The target is a protein associated with iron-sulfur cluster biosynthesis, or possibly one domain of such a protein. Its binding site comprises β-strands together with neighbouring helices and loops. The binder is an 84-residue minibinder whose first strand pairs with a strand of the target. Every structure and binding outcome described here comes from computational prediction rather than measurement.

Target sequence: MLTLTDNATAIVSTLVSRQTEAPDAGLRIHSTATPDADGGARLAVLVTADPEPQDQVVEVSGTRLFLDEEAATALDDKVLDAGVDEEGAVSFAVMPQAQVA

Starting binder sequence: SGYYEMKTRPVKSGMSEKDVEKIREKARKELKEFVKEKGLEKDFDRELKALNANFDEAIKWAKENKDNPKVDYEYALVFGLPLN

Folding the sequences together gives this model.
């Protein structure tokens, strides 16, 4: 299961609330293309009012993430961290959880 | 299990092509700085092509969705690269 740092939770919540007032909105993380033989799969983000039917929903402190099937697989047992610059660019980092298998 | 990093920029539905182009130029600079910082300079040309394609789609998306109430924003992908 994907977990979020406190920074990521706060930033995702802020992104969603700044972009829309829809009460059930969340940040959707999804694959952007068919498999890329040269660079592998790419993930991108979208603020949306509701998940797609097949999305995994992750909720942390009222903040919602929606993961498509490929993103859910790729992010399973990972930690999402985030930062934002003064101009609104958001960077996300995905790293392994420290956990016992 | 590995590391992955991505950076995005917001693009609003109905945003003008000129305004999206301003965001693209900043994103291009960000990509250049990122690959230099991480030692990924040989990936720059590939990622620049992807960035340009992402922003071409963002311009198209903004035009097509200016009257669409379902989605107000999309985040154009600047880069999404493995870190290790």
């Amino acid at each position: 299961m994907l977990t979020l740092t406190d920074n990521a939770t706060a930033i995702v919540s802020t992104l969603v609330s700044r972009q829309t007032e829809a009460p059930d909105a969340g940040l959707r993380i999804h694959s952007t293309a068919t498999p890329d033989a040269d660079g592998g799969a790419r993930l991108a983000v979208l603020v949306t009012a509701d998940p797609e039917p097949q999305d995994q929903v992750v909720e942390v402190s009222g903040t919602r993430l929606f993961l498509d099937e490929e993103a859910a697989t790729a992010l399973d047992d990972k930690v999402l961290d985030a930062g934002v610059d003064e101009e609104g660019a958001v960077s996300f980092a995905v790293m392994p959880q420290a956990q016992v298998a | 299990s590995g590391y992955y990093e991505m950076k995005t920029r917001p693009v609003k539905s109905g945003m003008s092509e000129k305004d999206v182009e301003k965001i693209r130029e900043k994103a291009r600079k960000e990509l250049k700085e990122f690959v230099k910082e991480k030692g990924l300079e040989k990936d720059f040309d590939r990622e620049l092509k992807a960035l340009n394609a992402n922003f071409d789609e963002a311009i198209k998306w903004a035009k097509e969705n200016k009257d669409n109430p379902k989605v107000d924003y999309e985040y154009a992908l600047v880069f999404g690269l493995p870190l290790n």

Each trial makes substitutions in the template, the best binder design so far, which is replaced only when a variant is predicted to bind better.

In the first trial, the lysine 7 to glutamine variant is set against the template, and its predicted binding is inferior. Lys7, on the binder's first strand, forms a salt bridge with target Asp85 and rests against target Ser91. The variant cannot be placed confidently on the target, possibly because glutamine lacks the charge and reach of lysine.

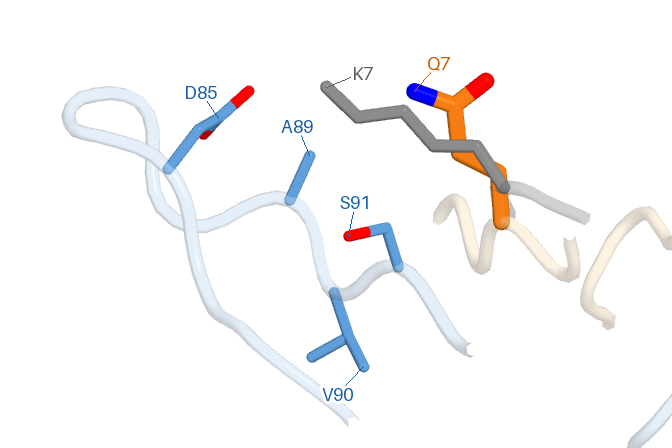
Lysine 7 to glutamine, with the old side chain gray, the new one orange, and target Asp85, Ala89, Val90 and Ser91 blue. Here and below, any dashes link polar atoms that lie close in one sampled model; the text counts only contacts that most of the models share.

Serine 1 to alanine is worth a look, because it impairs predicted binding. Ser1, in the binder's N-terminal loop, has no lasting contact with the target, yet the variant has no reliable binding mode. The contacts do not explain this.

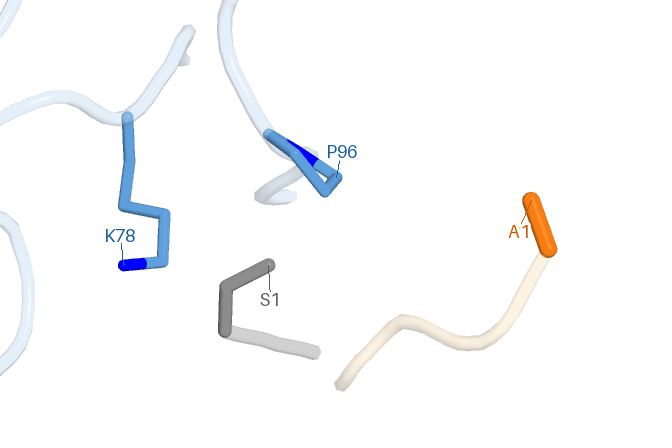
Serine 1 to alanine, overlaid on the template's pose, with target Lys78 and Pro96.

The next trial assesses glutamate 5 to phenylalanine with tyrosine 73 to isoleucine, and modelled binding is on par with the template's. On the first strand, Phe5 lies against target Ser91, which Glu5 only grazes. On the second, Ile73 gives up the tyrosine's packing against target Gln19. Gain and loss may cancel, and neither substitution is kept.

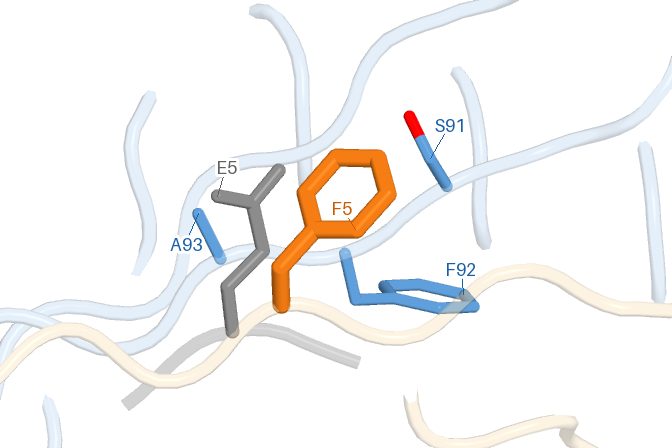
Glutamate 5 to phenylalanine, with target Ser91, Phe92 and Ala93.

For predicted binding, lysine 7 to glutamate with arginine 46 to glutamate is detrimental. The variant's position on the target is uncertain. Reversing the charge of Arg46, in the binder's second helix, might relieve repulsion from target Arg42, but reversing that of Lys7 would set an acid beside target Asp85. The two effects cannot be separated.

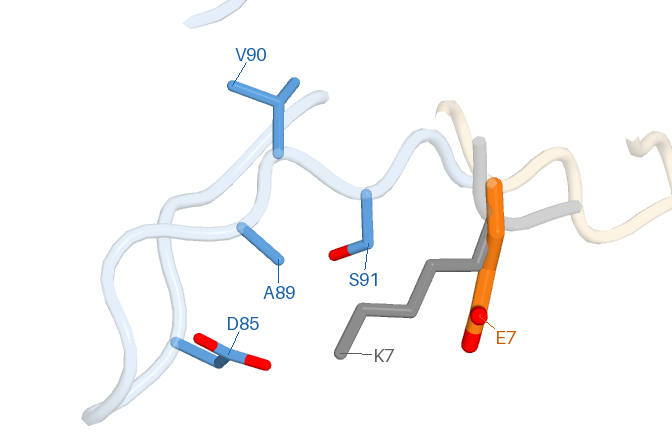
Lysine 7 to glutamate, with target Asp85 and Ser91.

The glycine 2 to proline variant, compared with the template, proves superior in computed binding and is carried forward. Gly2 only brushes target Val94, Met95 and Pro96, whereas Pro2 packs against target Ala93. Binder Tyr3 gains a backbone hydrogen bond with target Val94, although Lys7 loses its packing against target Ser91. Proline restricts a backbone that glycine leaves flexible, which may steady the loop leading into the paired strand.

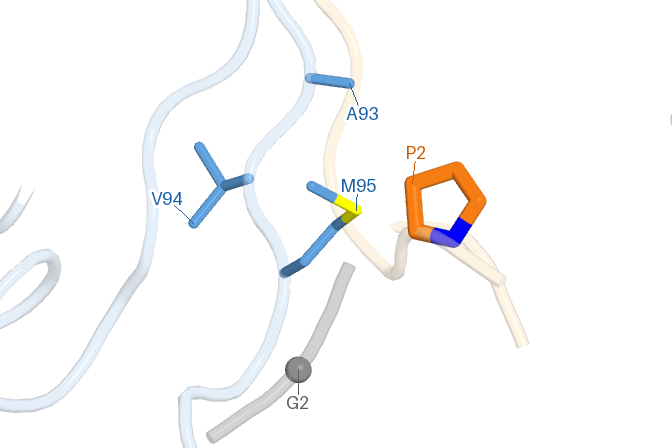
Glycine 2 to proline, the earlier binder overlaid on the new pose, with target Ala93, Val94 and Met95.

Arginine 46 to isoleucine merits attention, because it weakens predicted binding. Arg46 lies near the like charge of target Arg42 but also packs against target Asp36, and with isoleucine no dependable complex emerges. A long, basic side chain may suit this mixed polar patch despite the apparent repulsion.

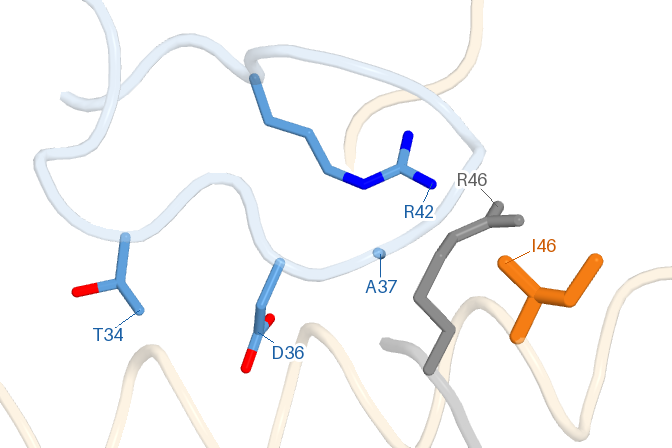
Arginine 46 to isoleucine, with target Thr34, Asp36, Ala37 and Arg42.

It is the tyrosine 4 to leucine variant that is assessed next, and its predicted binding is far weaker than the template's. Tyr4, on the first strand, packs against target Leu43 and Val94, hydrogen-bonds to the backbone of the former and pairs its own backbone with the latter. The variant cannot be docked with confidence. Leucine has neither ring nor hydroxyl, which suggests that hydrophobicity alone is insufficient here.

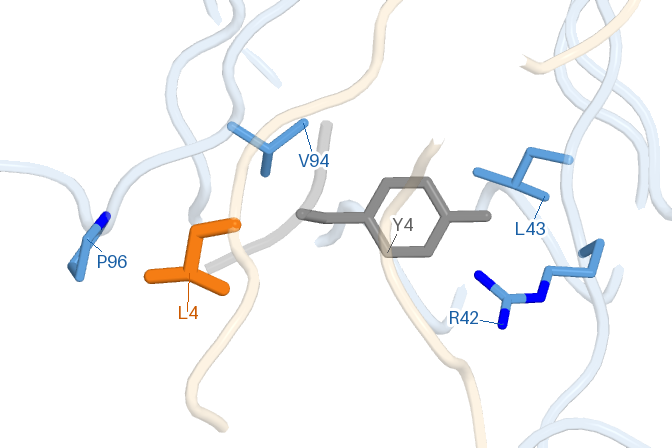
Tyrosine 4 to leucine, with target Arg42, Leu43, Val94 and Pro96.

For modelled binding, proline 2 to leucine with valine 71 to serine is neutral. Leu2 only skims target Ala93, against which proline packs, while Ser71, in a later loop, turns a marginal contact with target Gln19 into a hydrogen bond. One change may offset the other, and the template stands.

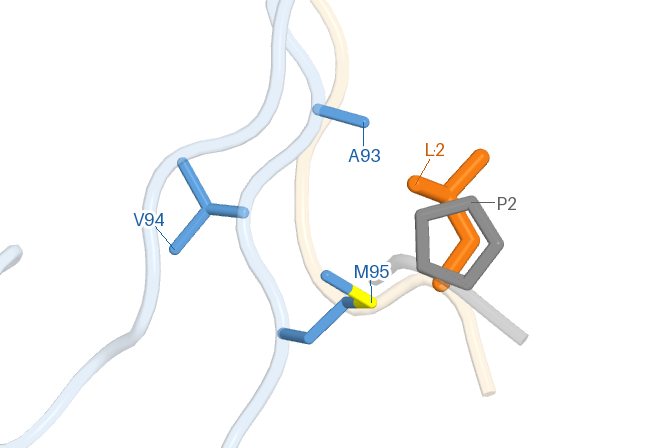
Proline 2 to leucine, with target Ala93, Val94 and Met95.

A variant combining lysine 7 to tyrosine and lysine 70 to alanine is set against the template, and its computed binding is inferior. Both lysines make only glancing contacts in this template, Lys7 around target Asp85 and Ser91, and the loop residue Lys70 with target Gln19 and Thr20. These say little about why the variant lacks a well-defined placement.

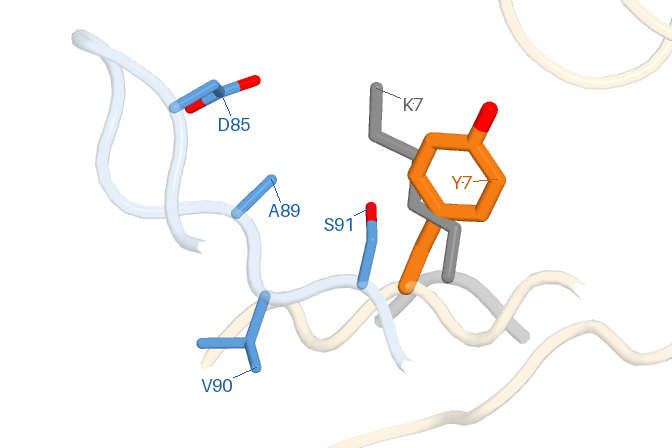
Lysine 7 to tyrosine, overlaid on the template's pose, with target Asp85 and Ser91.

Leucine 48 to valine with tyrosine 75 to glutamine is worth examining, because it improves predicted binding. Neither residue at position 48, in the second helix, holds a stable target contact. On the second strand, Gln75 retains the tyrosine's packing against target Leu15 but not against target Gln19. The contacts offer no clear reason for the gain, and both substitutions enter the template.

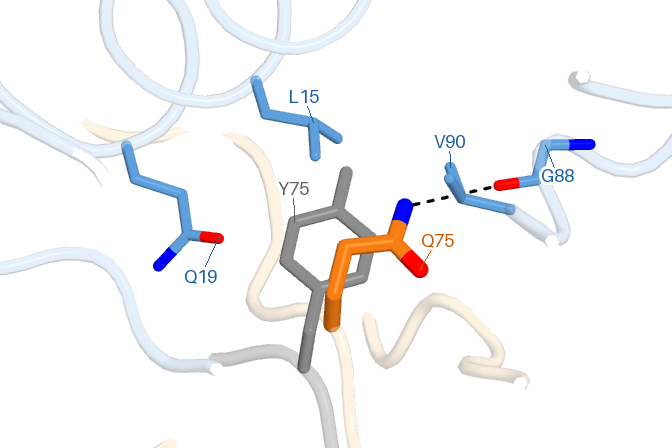
Tyrosine 75 to glutamine, with target Leu15, Gln19, Gly88 and Val90.

The following trial assesses lysine 7 to valine with lysine 49 to glutamate, and binding is expected to be weaker than the template's. Val7 scarcely reaches target Ser91, against which Lys7 rests in this template. Binder Lys49 forms a salt bridge with target Asp36, whereas Glu49 has no persistent contact. Either loss could contribute.

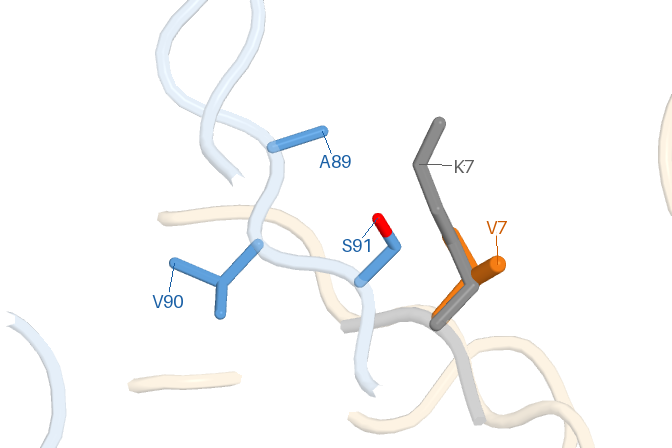
Lysine 7 to valine, with target Ala89, Val90 and Ser91.

For predicted binding, arginine 9 to leucine with leucine 77 to glutamine is severely detrimental. Arg9, on the first strand, forms a salt bridge with target Glu87 and lies against target Ala89, while Leu77, on the second, covers target Ala44. No trustworthy arrangement is found for the variant, plausibly because it removes a charge pair and makes a nonpolar contact polar at the same time.

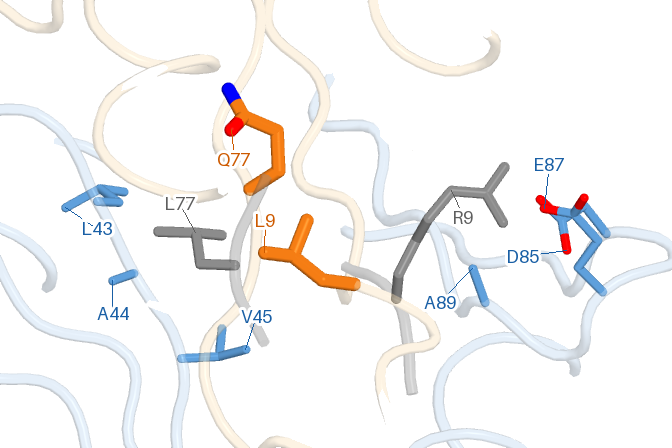
Arginine 9 to leucine and leucine 77 to glutamine, with target Ala44, Glu87 and Ala89.

The proline 2 to tryptophan variant is compared with the template, and its modelled binding is far inferior. Pro2 here touches target Ala93, Val94 and Met95 only lightly, and the variant's binding mode is unresolved. Since leucine is tolerated, at least alongside Ser71, the bulk of the indole may add to the cost of losing proline's rigidity.

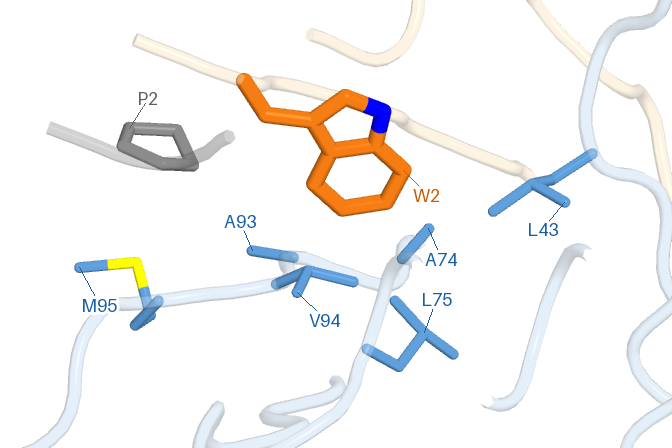
Proline 2 to tryptophan, overlaid on the template's pose, with target Leu75, Ala93, Val94 and Met95.

Proline 2 to glycine with arginine 28 to leucine deserves notice, because it greatly impairs predicted binding. Pro2 has only its light contacts and Arg28, in the first helix, has no steady ones, yet the variant cannot be positioned reliably. Renewed flexibility at position 2 would fit the earlier benefit of proline, although Leu28 may share responsibility.

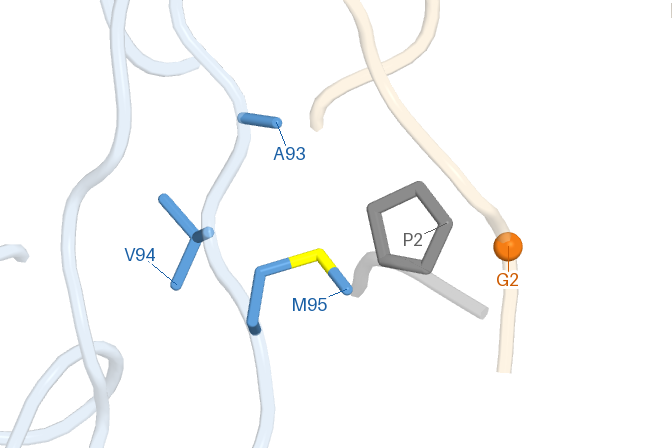
Proline 2 to glycine, overlaid on the template's pose, with target Ala93, Val94 and Met95.

Aspartate 43 to serine and glutamine 75 to asparagine are assessed together, and computed binding is far weaker than the template's. Binder Asp43, in the second helix, has no consistent target contact, while Gln75 packs against target Leu15. Asparagine, shorter by a methylene, might not reach that leucine, but the variant's geometry is uncertain and neither substitution is isolated.

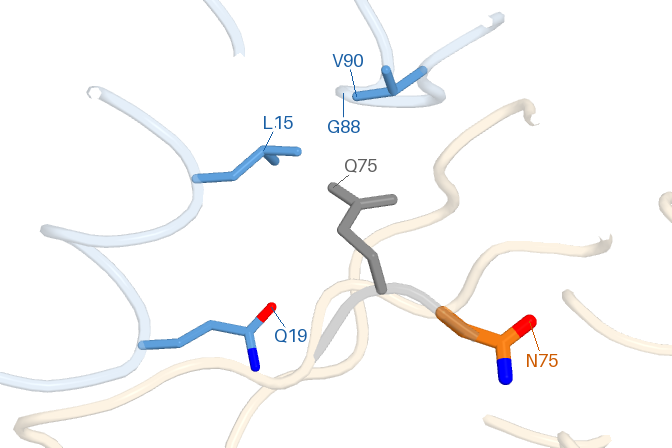
Glutamine 75 to asparagine, overlaid on the template's pose, with target Leu15 and Val90.

For predicted binding, serine 1 to glutamine is detrimental. Both residues merely graze target Pro96, so the local contacts give no explanation. Elsewhere, binder Thr8, Ala50 and Asp72 gain packing, while binder Met6 and Gln75 lose theirs against target Val45 and Leu15, respectively.

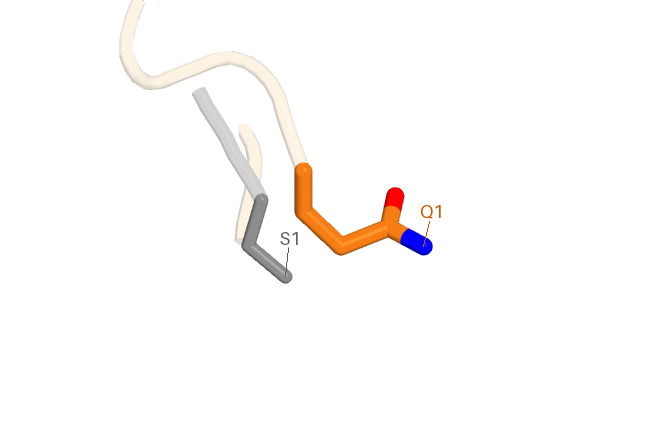
Serine 1 to glutamine, with no target residue near enough to be drawn.

The glutamate 74 to leucine variant is set against the template, and its predicted binding is far superior. On the second strand, Leu74 packs against target Gln19, which Glu74 hardly meets. Binder Trp61 also closes onto that glutamine, and binder Tyr4 and Lys7 gain packing against target Leu75 and Val90, respectively. Met6 loses its contact with target Val45, and Thr8 a hydrogen bond to the backbone of target Val90. Leucine is probably easier to bury against the target than a carboxylate, which must shed water. The substitution is carried forward.

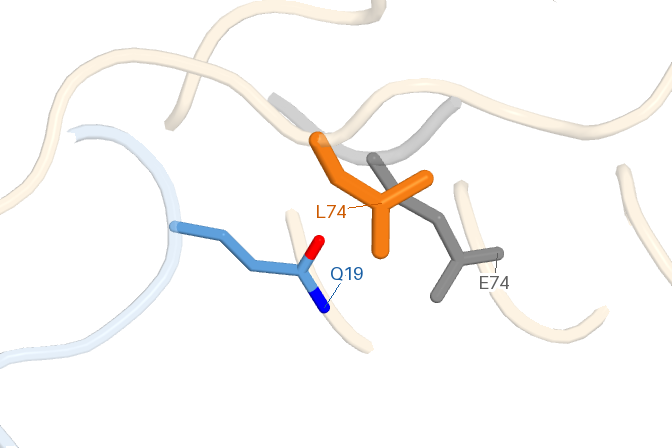
Glutamate 74 to leucine, with target Gln19.

Glutamate 5 to valine with methionine 6 to tryptophan is worth a look, because it improves modelled binding. Glu5 only brushes target Phe92, whereas Val5 packs against target Ala93. Trp6 keeps the methionine's contacts with target Leu43 and Phe92, extends to target Ile29, Val45 and Val94, and hydrogen-bonds to the backbone of that leucine. The indole appears to fill this hydrophobic pocket more completely, although valine, which favours strands, may also contribute. Both substitutions join the template.

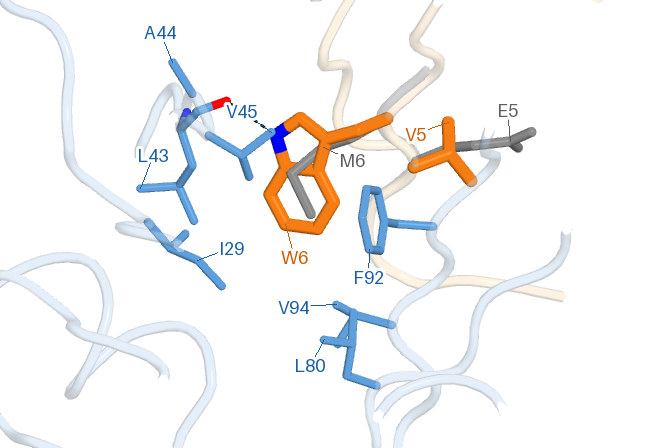
Methionine 6 to tryptophan and glutamate 5 to valine, with target Ile29, Leu43, Val45, Phe92 and Val94.

It is tryptophan 6 to phenylalanine with arginine 9 to tyrosine that is assessed here, and predicted binding is far weaker than the template's. Phe6 stays in the pocket but loses target Ile29 and Val94 and, lacking the indole NH, the hydrogen bond to target Leu43. Tyr9 exchanges the salt bridge with target Glu87 for packing against target Ala89. Binder Trp61 also loses its hold on target Gln19, and Lys7 its packing against target Val90. Either substitution could account for the decline.

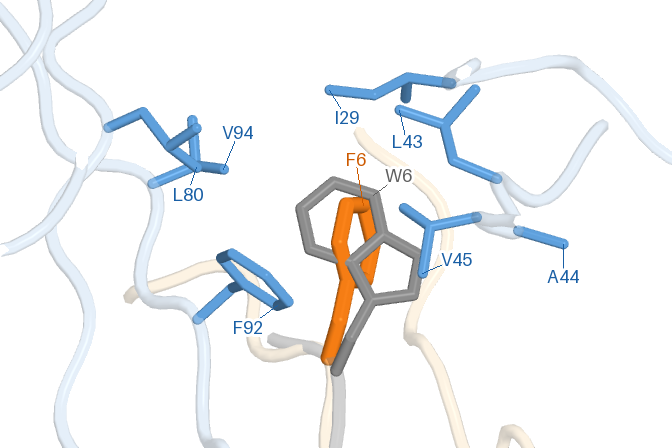
Tryptophan 6 to phenylalanine, with target Ile29, Leu43, Val45, Phe92 and Val94.

The best design overall carries Pro2, Val5, Trp6, Val48, Leu74 and Gln75. It is predicted to bind far better than the starting design, and its interface is modelled with confidence.

Final binder sequence: SPYYVWKTRPVKSGMSEKDVEKIREKARKELKEFVKEKGLEKDFDREVKALNANFDEAIKWAKENKDNPKVDYLQALVFGLPLN

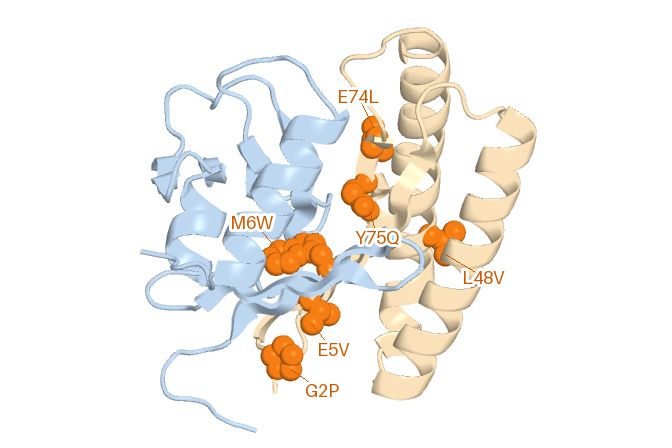
The final complex, with the target pale blue, the binder pale orange, and side chains that differ from the start as orange spheres.

Against this target, the predictions favour a binder strand that pairs with the backbone of target Val90, Phe92 and Val94, preceded by proline at position 2. Aromatic side chains that also donate hydrogen bonds appear to carry the interface, as Tyr4 and Trp6 each combine hydrophobic packing with a bond to the backbone of target Leu43. Further along, long basic residues are preferred, with Lys7 lying against target Val90 and Ser91 and Arg9 pairing with target Glu87. On the second strand, the models favour nonpolar Leu74 against target Gln19 and, on the evidence of paired substitutions only, Gln75 against target Leu15 and Leu77 against target Ala44.

The predictions disfavour glycine or tryptophan at binder position 2, leucine at position 4, and variants that remove the basic residues at positions 7, 9 or 49. They also favour retaining Ser1 and Arg46, even though the first makes little contact and the second sits beside a like charge.